The target was a winged helix family transcriptional regulator from Erysipelotrichaceae.

Target sequence: MKNTLIINDLNKEVEINGKIVLLTKKEYDLLYYLYQNPNQVLSKAQIIEKIWNDECEDTSNTIYCQIYQLRKKIEPDLKHPRFILTMRGFGYKFLQ

Starting antibody Fv, with its heavy chain (HC) and light chain (LC) each numbered sequentially: VH: QVQLKQSGPGLVQPSQSLSITCTVSGFSLTSFAVHWVRQSPGKGLEWLGLIDENGNIDYSPAFISRLSISEDNSKSQVFFKMNSLQADDTAIYFCARTIDFPDYDFFEYWGQGTSVTVSS VL: DIVMTQSQKFMSTTVGDRVSITCKASQNVFDYLAWYQQKPGQSPKLLIYSITDRHTGVPDRFTGSGSGTDFTLTISNMQSEDLADYFCQQSVIISRVTFGGGTKLEIK

Computed backbone of the complex, before any changes:
């Protein structure tokens, strides 16, 4: 099954298969960063610095929770992600 | 058919090392991660480490100083070595393959286990 | 580490009964929750993954439920072959898997 993901950065809106998906600010910023760098691996360190640069908490656990929440909202099958792939030991990749 | 078969010694003296070979069939080591888990009466099931489908290795912080995992893809084998064994390392050691869900480390197939006794 | 607690170490029941085994996580594990069955002398067997999904070949009498930090494995219509240890497991933090202490189920 083919699935479409469209981002309107002016409105901060994400559309999955023609329907608007509501994301938190962190979820949107995470998705958009990955989206702007399609088909290439962004390291966990790069993502943490870009999205959570001011936070004092254990951001390693935060990225796993945020990736989960984001995938739950955009992936057609959470167990076989279409858009956001984990590259264990390296980071995450957005598939165009 | 997916199988994980384990070999290695069952009786180990204190301060010696443990080596276990996990030979896999029915899947490729380039397609699935293999994890190591042990089971002891006092501590139950404990996760030890993994080698993933890309050859990347990670260890539980509790064992990282004395644990080594490696593989030989041409022989479909994963190697587990743990050094400086003490009595509380007495356990059954398992290799296990994950389910086909990338971020879900659920263990669908397990080796038969290697019972290891560290004599005092 | 995320601590997985199974407060009941032993449970006795009879064939045909309904049994509920509980598991509590020290923090939200989302759907990164699995249940295993282990019979004496055998390796663990995956029963339930992602809270509710039965693994291939697992009978309908096994059901998983719960959310957040509180999870339950329910066995309806207990059979003698269900005599085993049962473990919960989380994997929300990649490469930081933890297991519950187990619940030994006995048929009386």
């Amino acid at each position: 099954m083919k699935n479409t993901l469209i981002i309107n950065d002016l409105n901060k809106e994400v559309e999955i298969n023609g329907k608007i998906v509501l994301l938190t600010k962190k979820e949107y910023d995470l998705l958009y960063y990955l989206y702007q760098n399609p088909n290439q691996v962004l390291s966990k360190a790069q993502i943490i610095e870009k999205i959570w640069n001011d936070e004092c908490e254990d951001t390693s656990n935060t990225i796993y929770c945020q990736i989960y929440q984001l995938r739950k909202k955009i992936e057609p099958d959470l167990k076989h992600p279409r858009f956001i792939l984990t590259m264990r030991g390296f980071g995450y990749k957005f598939l165009q | 058919q997916v199988q994980l078969k384990q070999s290695g010694p069952g009786l180990v003296q204190p301060s010696q090392s443990l080596s276990i070979t996990c030979t896999v069939s029915g899947f490729s080591l380039t397609s699935f991660a293999v994890h190591w888990v042990r089971q002891s009466p006092g501590k139950g099931l404990e996760w030890l480490g993994l080698i993933d489908e890309n050859g990347n290795i990670d260890y539980s912080p509790a064992f990282i100083s004395r644990l080594s995992i490696s593989e030989d893809n041409s022989k479909s084998q994963v190697f587990f070595k743990m050094n400086s064994l003490q009595a509380d390392d007495t356990a059954i050691y398992f290799c296990a393959r994950t389910i086909d869900f990338p971020d879900y480390d659920f263990f669908e197939y397990w080796g038969q286990g290697t019972s290891v006794t560290v004599s005092s | 580490d995320i601590v997985m607690t199974q407060s009941q170490k032993f449970m006795s029941t009879t064939v045909g009964d309904r049994v509920s085994i509980t598991c509590k996580a020290s923090q939200n594990v989302f759907d990164y929750l699995a249940w295993y069955q282990q019979k004496p002398g055998q390796s663990p067997k995956l029963l339930i993954y992602s809270i509710t999904d039965r693994h291939t070949g697992v009978p309908d009498r096994f059901t998983g439920s719960g959310s957040g930090t509180d999870f339950t494995l329910t066995i309806s219509n207990m059979q003698s072959e269900d005599l085993a240890d049962y473990f919960c497991q989380q994997s929300v933090i990649i490469s930081r898997v933890t297991f519950g202490g187990g619940t030994k189920l006995e048929i009386k």

All structures and binding changes described here came from computational predictions, and none was measured in the lab.

The first mutant combined LC F30Y with LC Y49E. In the starting design, which served as the parent sequence, LC F30 in CDR-L1 lay against the target's helical residues C65 and Y68, while the framework residue LC Y49 only grazed target K79. Predicted affinity (LC F30Y with LC Y49E): a decline from the parent sequence. The mutant could not be placed reliably on the target, so its contacts were unknown. A hydroxyl may have been unwelcome beside C65 and Y68, or the framework may have missed its aromatic ring, but the two effects could not be separated. Neither mutation was kept.

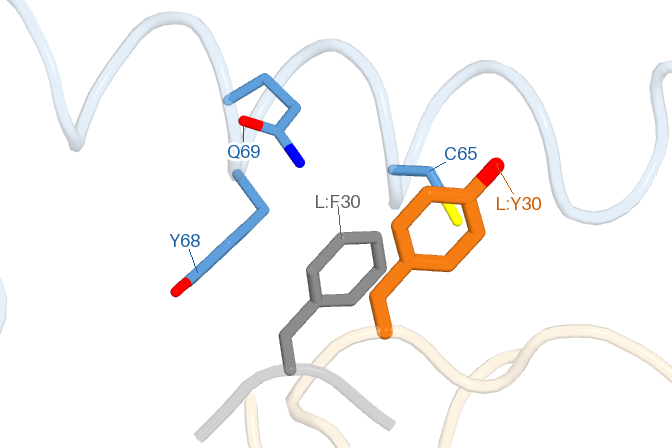
LC F30Y beside target C65, Y68 and Q69, with the old side chain in gray, the new one in orange and the target's residues in blue. Here and below, any dashes link polar atoms that lie close in one sampled model; the description keeps to bonds found in a majority of the models.

HC F101P replaced a CDR-H3 phenylalanine that rested on K79 and H80 in a target loop. Engineered into the parent sequence, the mutation greatly loosened predicted binding and was set aside. No dependable binding geometry emerged. Proline removes the broad aromatic surface and restricts the backbone, and either change could have upset the fit of CDR-H3 against that loop.

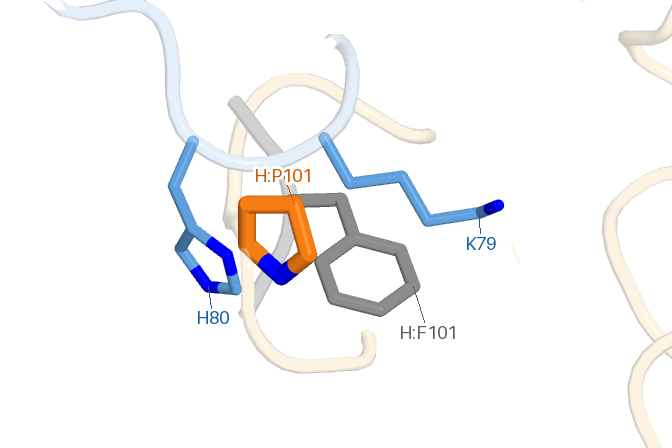
HC F101P laid onto the parent's pose, with target K79 and H80.

HC F101Y altered the same contact with target K79 and H80, and came with LC D53Q, at a CDR-L2 aspartate that formed a salt bridge to K79. When the pair was tried, modelled binding dropped, and the parent sequence stood. The predicted complex was too uncertain to read. Glutamine lacks the negative charge that complemented the lysine, which offered one explanation, although the added hydroxyl on HC Y101 could also have contributed.

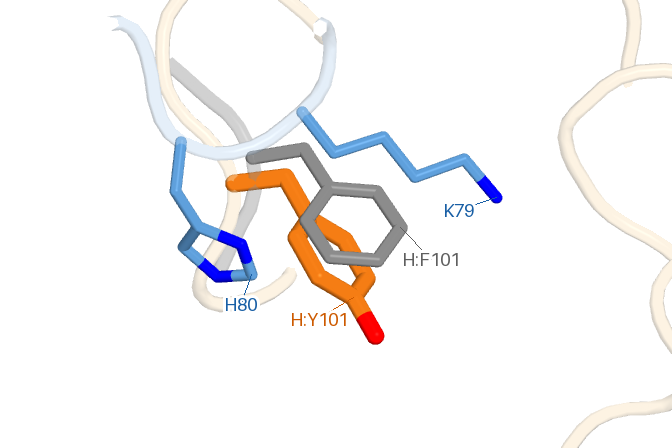
HC F101Y next to target K79 and H80.

HC D105W exchanged the CDR-H3 aspartate that formed a salt bridge with target R88. Given this mutation, the binder was expected to bind worse, so the aspartate stayed. Where the tryptophan sat could not be established. The likely cost was the loss of a charge partner for the arginine, perhaps compounded by the difficulty of fitting a much larger side chain.

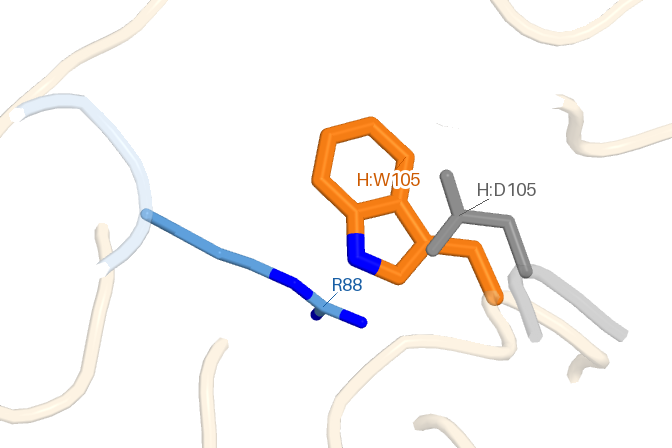
HC D105W with target R88.

HC D52N and LC F30S were made together. HC D52 in CDR-H2 lay against target R88, and LC F30 covered target C65 and Y68. Predicted affinity (HC D52N with LC F30S): a steep decline from the parent sequence. Both were discarded, and the mutant had no trustworthy pose to inspect. Serine offers little nonpolar surface to a helix face, and asparagine removes a negative charge near R88, so either or both could have been responsible.

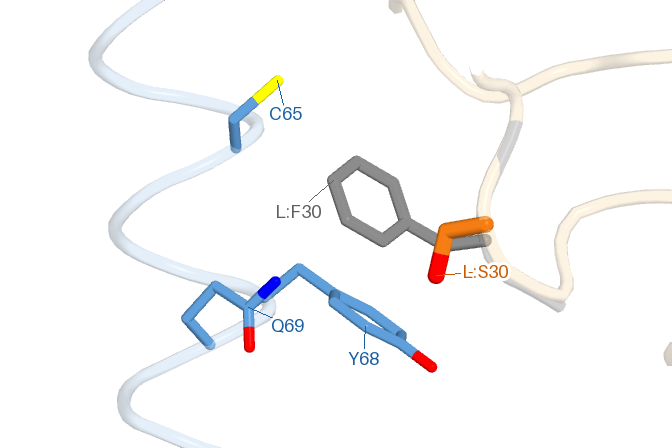
LC F30S superimposed on the parent's pose, with target C65, Y68 and Q69.

LC D31N changed a CDR-L1 aspartate that both touched target Y68 and hydrogen bonded to it. Introduced into the parent sequence, the mutation weakened computed binding and was not retained. The new contacts remained unresolved. Since asparagine is nearly the same size as aspartate, the result suggested that charge or hydrogen bond acceptance mattered here more than shape.

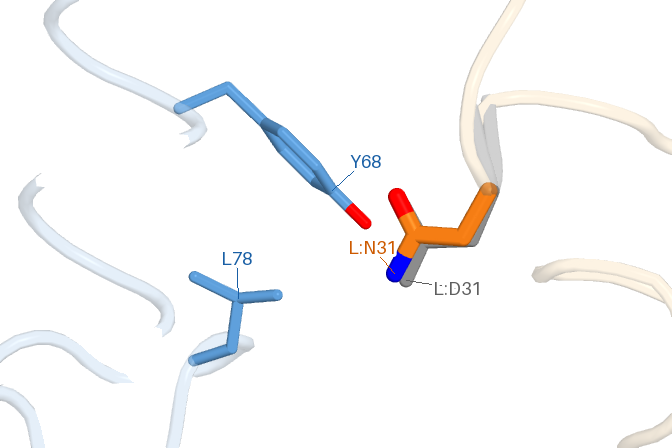
LC D31N overlaid on the parent's pose, with target Y68 and L78.

HC N56W replaced a CDR-H2 asparagine that made only glancing contact with target R88 and F90. With tryptophan tried there, modelled binding rose, and this mutant became the parent sequence. HC W56 settled against R88 and G89 in a target loop. Glycine leaves its backbone exposed and arginine offers a long side chain with a flat end, so the broad indole probably covered a surface that asparagine could scarcely reach.

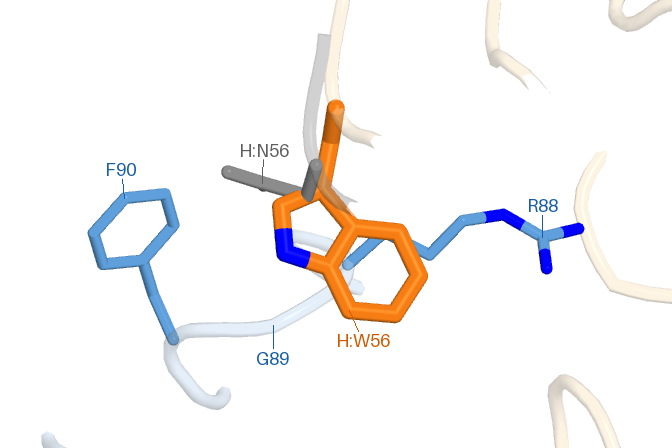
HC N56W beside target R88, G89 and F90.

LC Y32I was paired with LC I93Y. LC Y32 in CDR-L1 leaned on target Y68, and LC I93 in CDR-L3 on target Y64. With both mutations, the binder was predicted to bind less well, and neither was carried forward. LC I32 still met Y68, while LC Y93 reached target N61 as well as Y64. Elsewhere, LC D31 gained a hydrogen bond to Y68 and HC F101 picked up target L78, but HC F101 lost target H80 and HC Y104 lost target K79. The altered CDR-H3 contacts may have outweighed the gains, though neither mutation could be blamed individually.

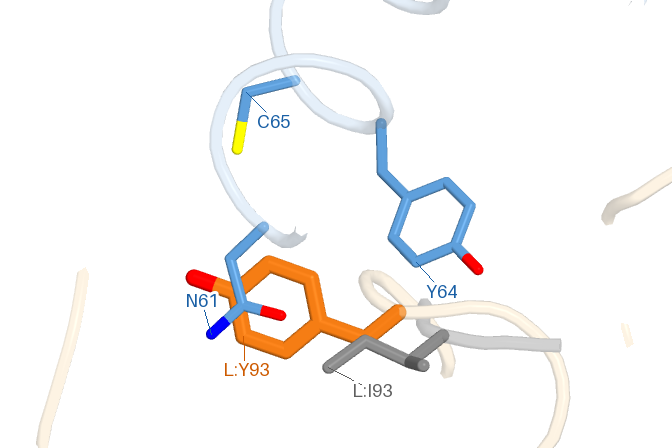
LC I93Y near target N61, Y64 and C65.

LC S50Q lengthened a CDR-L2 serine that just brushed target K79. Predicted affinity (LC S50Q): a large decline from the parent sequence, which remained unchanged. The glutamine found no consistent partner, and the antibody shifted on the target. HC P102 gained contact with target K79 and P81, and HC D103 with target T86. However, the backbone hydrogen bond between HC D100 and target H80 disappeared, as did the contacts of HC F101 with H80 and HC Y104 with K79. The longer side chain probably did not fit the original arrangement.

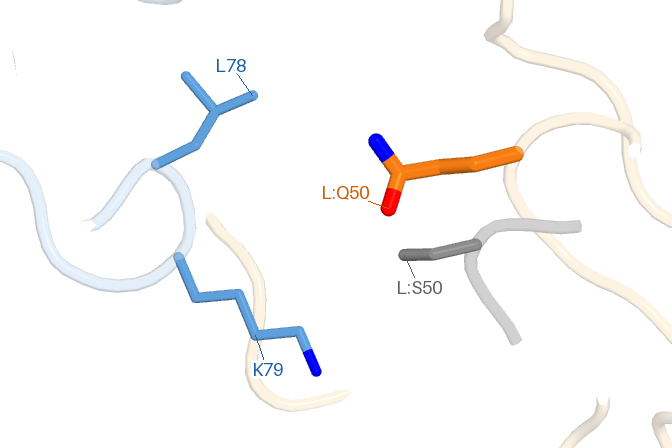
LC S50Q with target L78 and K79.

HC D100S came with LC Q27H. HC D100 in CDR-H3 had a backbone hydrogen bond with target H80, and LC Q27 in CDR-L1 hardly reached target N61. Built into the parent sequence, the mutations left predicted binding about the same and were not adopted. HC S100 kept only a marginal contact with H80, and LC H27 had no persistent contact with the target. Neither original residue seemed essential, although opposing effects could have cancelled.

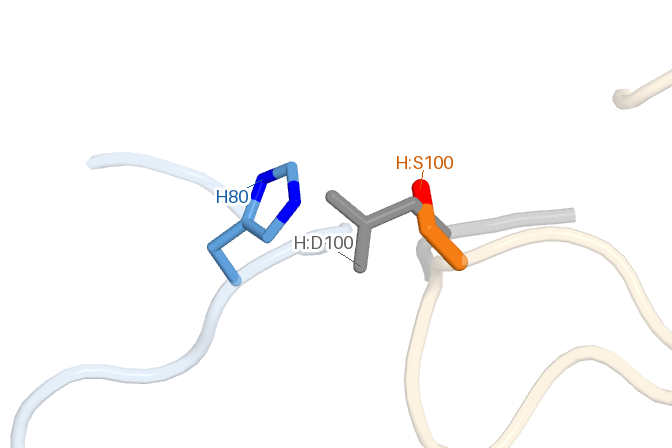
HC D100S beside target H80.

HC W56D put an aspartate in place of the tryptophan lying on target R88 and G89. When it was tried, modelled binding fell sharply, so the tryptophan was retained. HC D56 merely skimmed target F90, and a new contact between HC D103 and target T86 did not compensate. Together with the original asparagine, this suggested that the position benefited from a large packing surface, which a negative charge could not replace even with an arginine nearby.

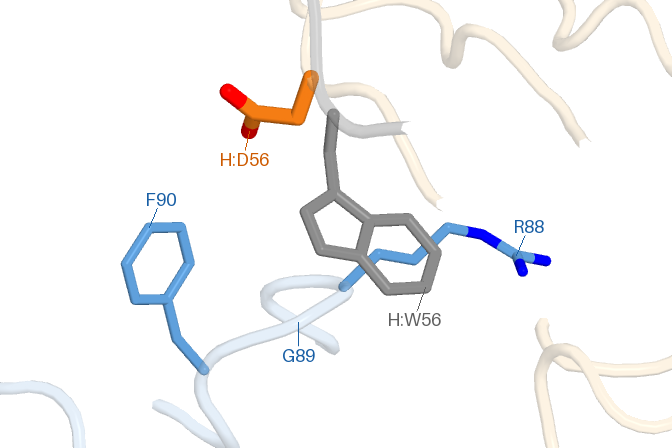
HC W56D near target R88, G89 and F90.

LC V92L extended a CDR-L3 valine that had no stable contact with the target. Given leucine there, the binder was expected to bind better, and the mutation joined HC N56W in the parent sequence. LC L92 reached target Y64. In addition, LC F30 gained contact with target Q69 and LC I93 with target N61. One extra carbon apparently closed a gap to the tyrosine ring and helped the light chain sit along the helix.

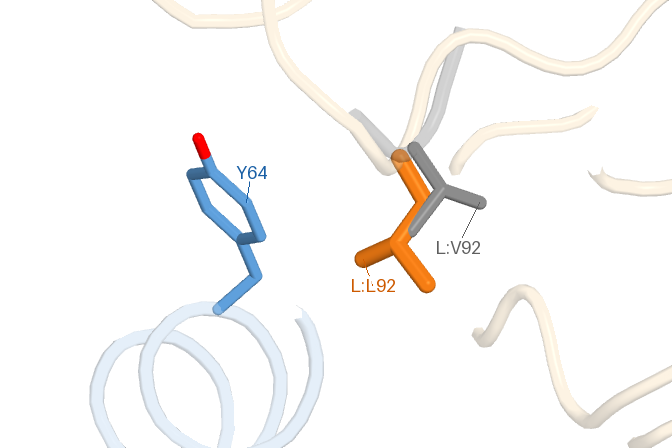
LC V92L with target Y64.

HC D103S changed a CDR-H3 aspartate that held a salt bridge to R71 on the target helix and a hydrogen bond to T86 on a target strand. Predicted affinity (HC D103S): a large decline from the parent sequence. The serine still hydrogen bonded to R71, but the charge pairing and the bond to T86 were gone. A carboxylate seemed suited to this site because its two oxygens could serve both partners while balancing the arginine's charge. The aspartate was kept.

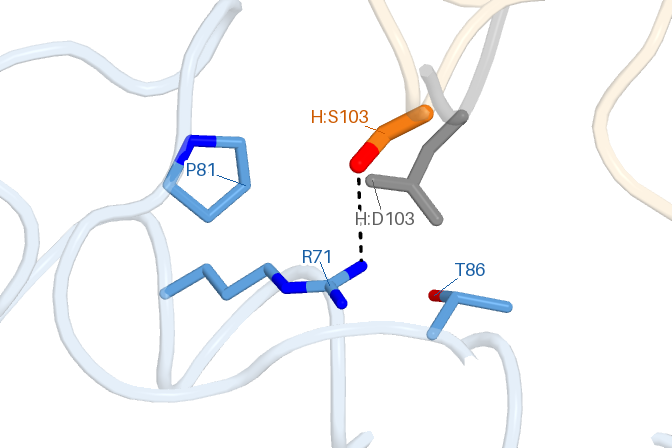
HC D103S among target R71, P81 and T86.

LC Q27F and LC F30M were combined in CDR-L1. In the current parent, LC Q27 hydrogen bonded to target N61, and LC F30 lay across target C65, Y68 and Q69. Engineered into the parent sequence, the two mutations tightened predicted binding, and both were carried forward. LC F27 rested on N61 and C65, LC M30 kept the partners of the old phenylalanine, and LC L92 now touched C65 too. The new ring and the flexible methionine may have formed a closer nonpolar cover around the cysteine, but neither was tested alone, so the credit belonged to the pair.

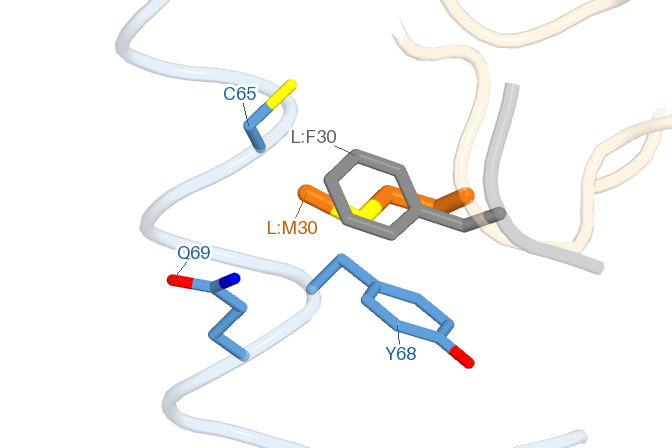
LC F30M beside target C65, Y68 and Q69.

LC S50W replaced the CDR-L2 serine, which by then formed a hydrogen bond to target K79. With tryptophan tried at this position, modelled binding dropped steeply, and the serine stayed. LC W50 pressed against target L78 and K79. HC L50 gained contact with target R88, HC D52 formed a salt bridge to it, and LC D31 hydrogen bonded to target Y68. Meanwhile, LC I93 lost target N61 and LC I94 lost target Y64. The contacts alone did not explain so large a loss, but the glutamine and tryptophan results together suggested that there was room only for a small residue.

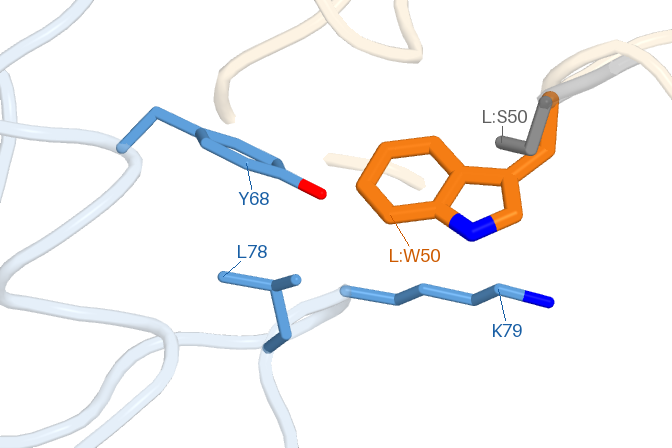
LC S50W near target Y68, L78 and K79.

The best design of the series carried HC N56W, LC Q27F, LC F30M and LC V92L. It was predicted to bind far better than the starting design, and its interface was modelled with confidence.

Final sequence: VH: QVQLKQSGPGLVQPSQSLSITCTVSGFSLTSFAVHWVRQSPGKGLEWLGLIDENGWIDYSPAFISRLSISEDNSKSQVFFKMNSLQADDTAIYFCARTIDFPDYDFFEYWGQGTSVTVSS VL: DIVMTQSQKFMSTTVGDRVSITCKASFNVMDYLAWYQQKPGQSPKLLIYSITDRHTGVPDRFTGSGSGTDFTLTISNMQSEDLADYFCQQSLIISRVTFGGGTKLEIK

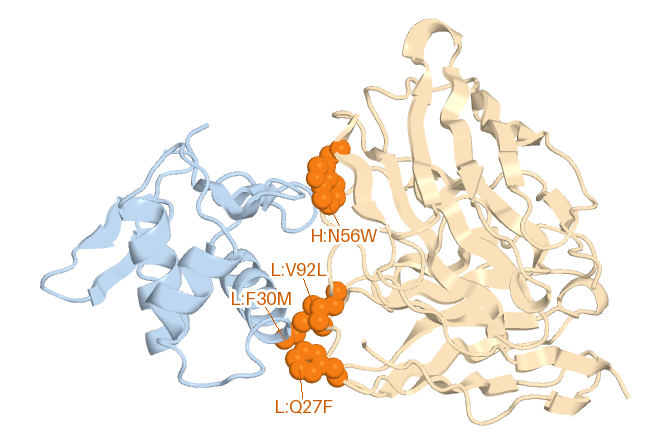
The whole final complex, with the target in pale blue, the binder in pale orange and the side chains that differ from the start as orange spheres.

Along the target helix bearing N61, Y64, C65, Y68 and Q69, the predictions favored nonpolar and aromatic side chains with enough reach to cover its face. LC F27, M30, Y32, L92, I93 and I94 supplied that cover, while LC 31 preferred aspartate to asparagine. At the target's R88 and G89 loop, they favored a broad aromatic residue at HC 56, where short polar or acidic side chains did worse.

The predictions also favored acidic partners for the target's arginines: HC D103 between R71 and T86, and HC D105 opposite R88. Against the target's K79 and H80 loop, they favored keeping phenylalanine at HC 101, with HC Y104 alongside and a small serine at LC 50. The clearest things to avoid were enlarging LC 50, placing proline at HC 101, giving up the ring at HC 56, and replacing either of the two salt-bridging aspartates in CDR-H3.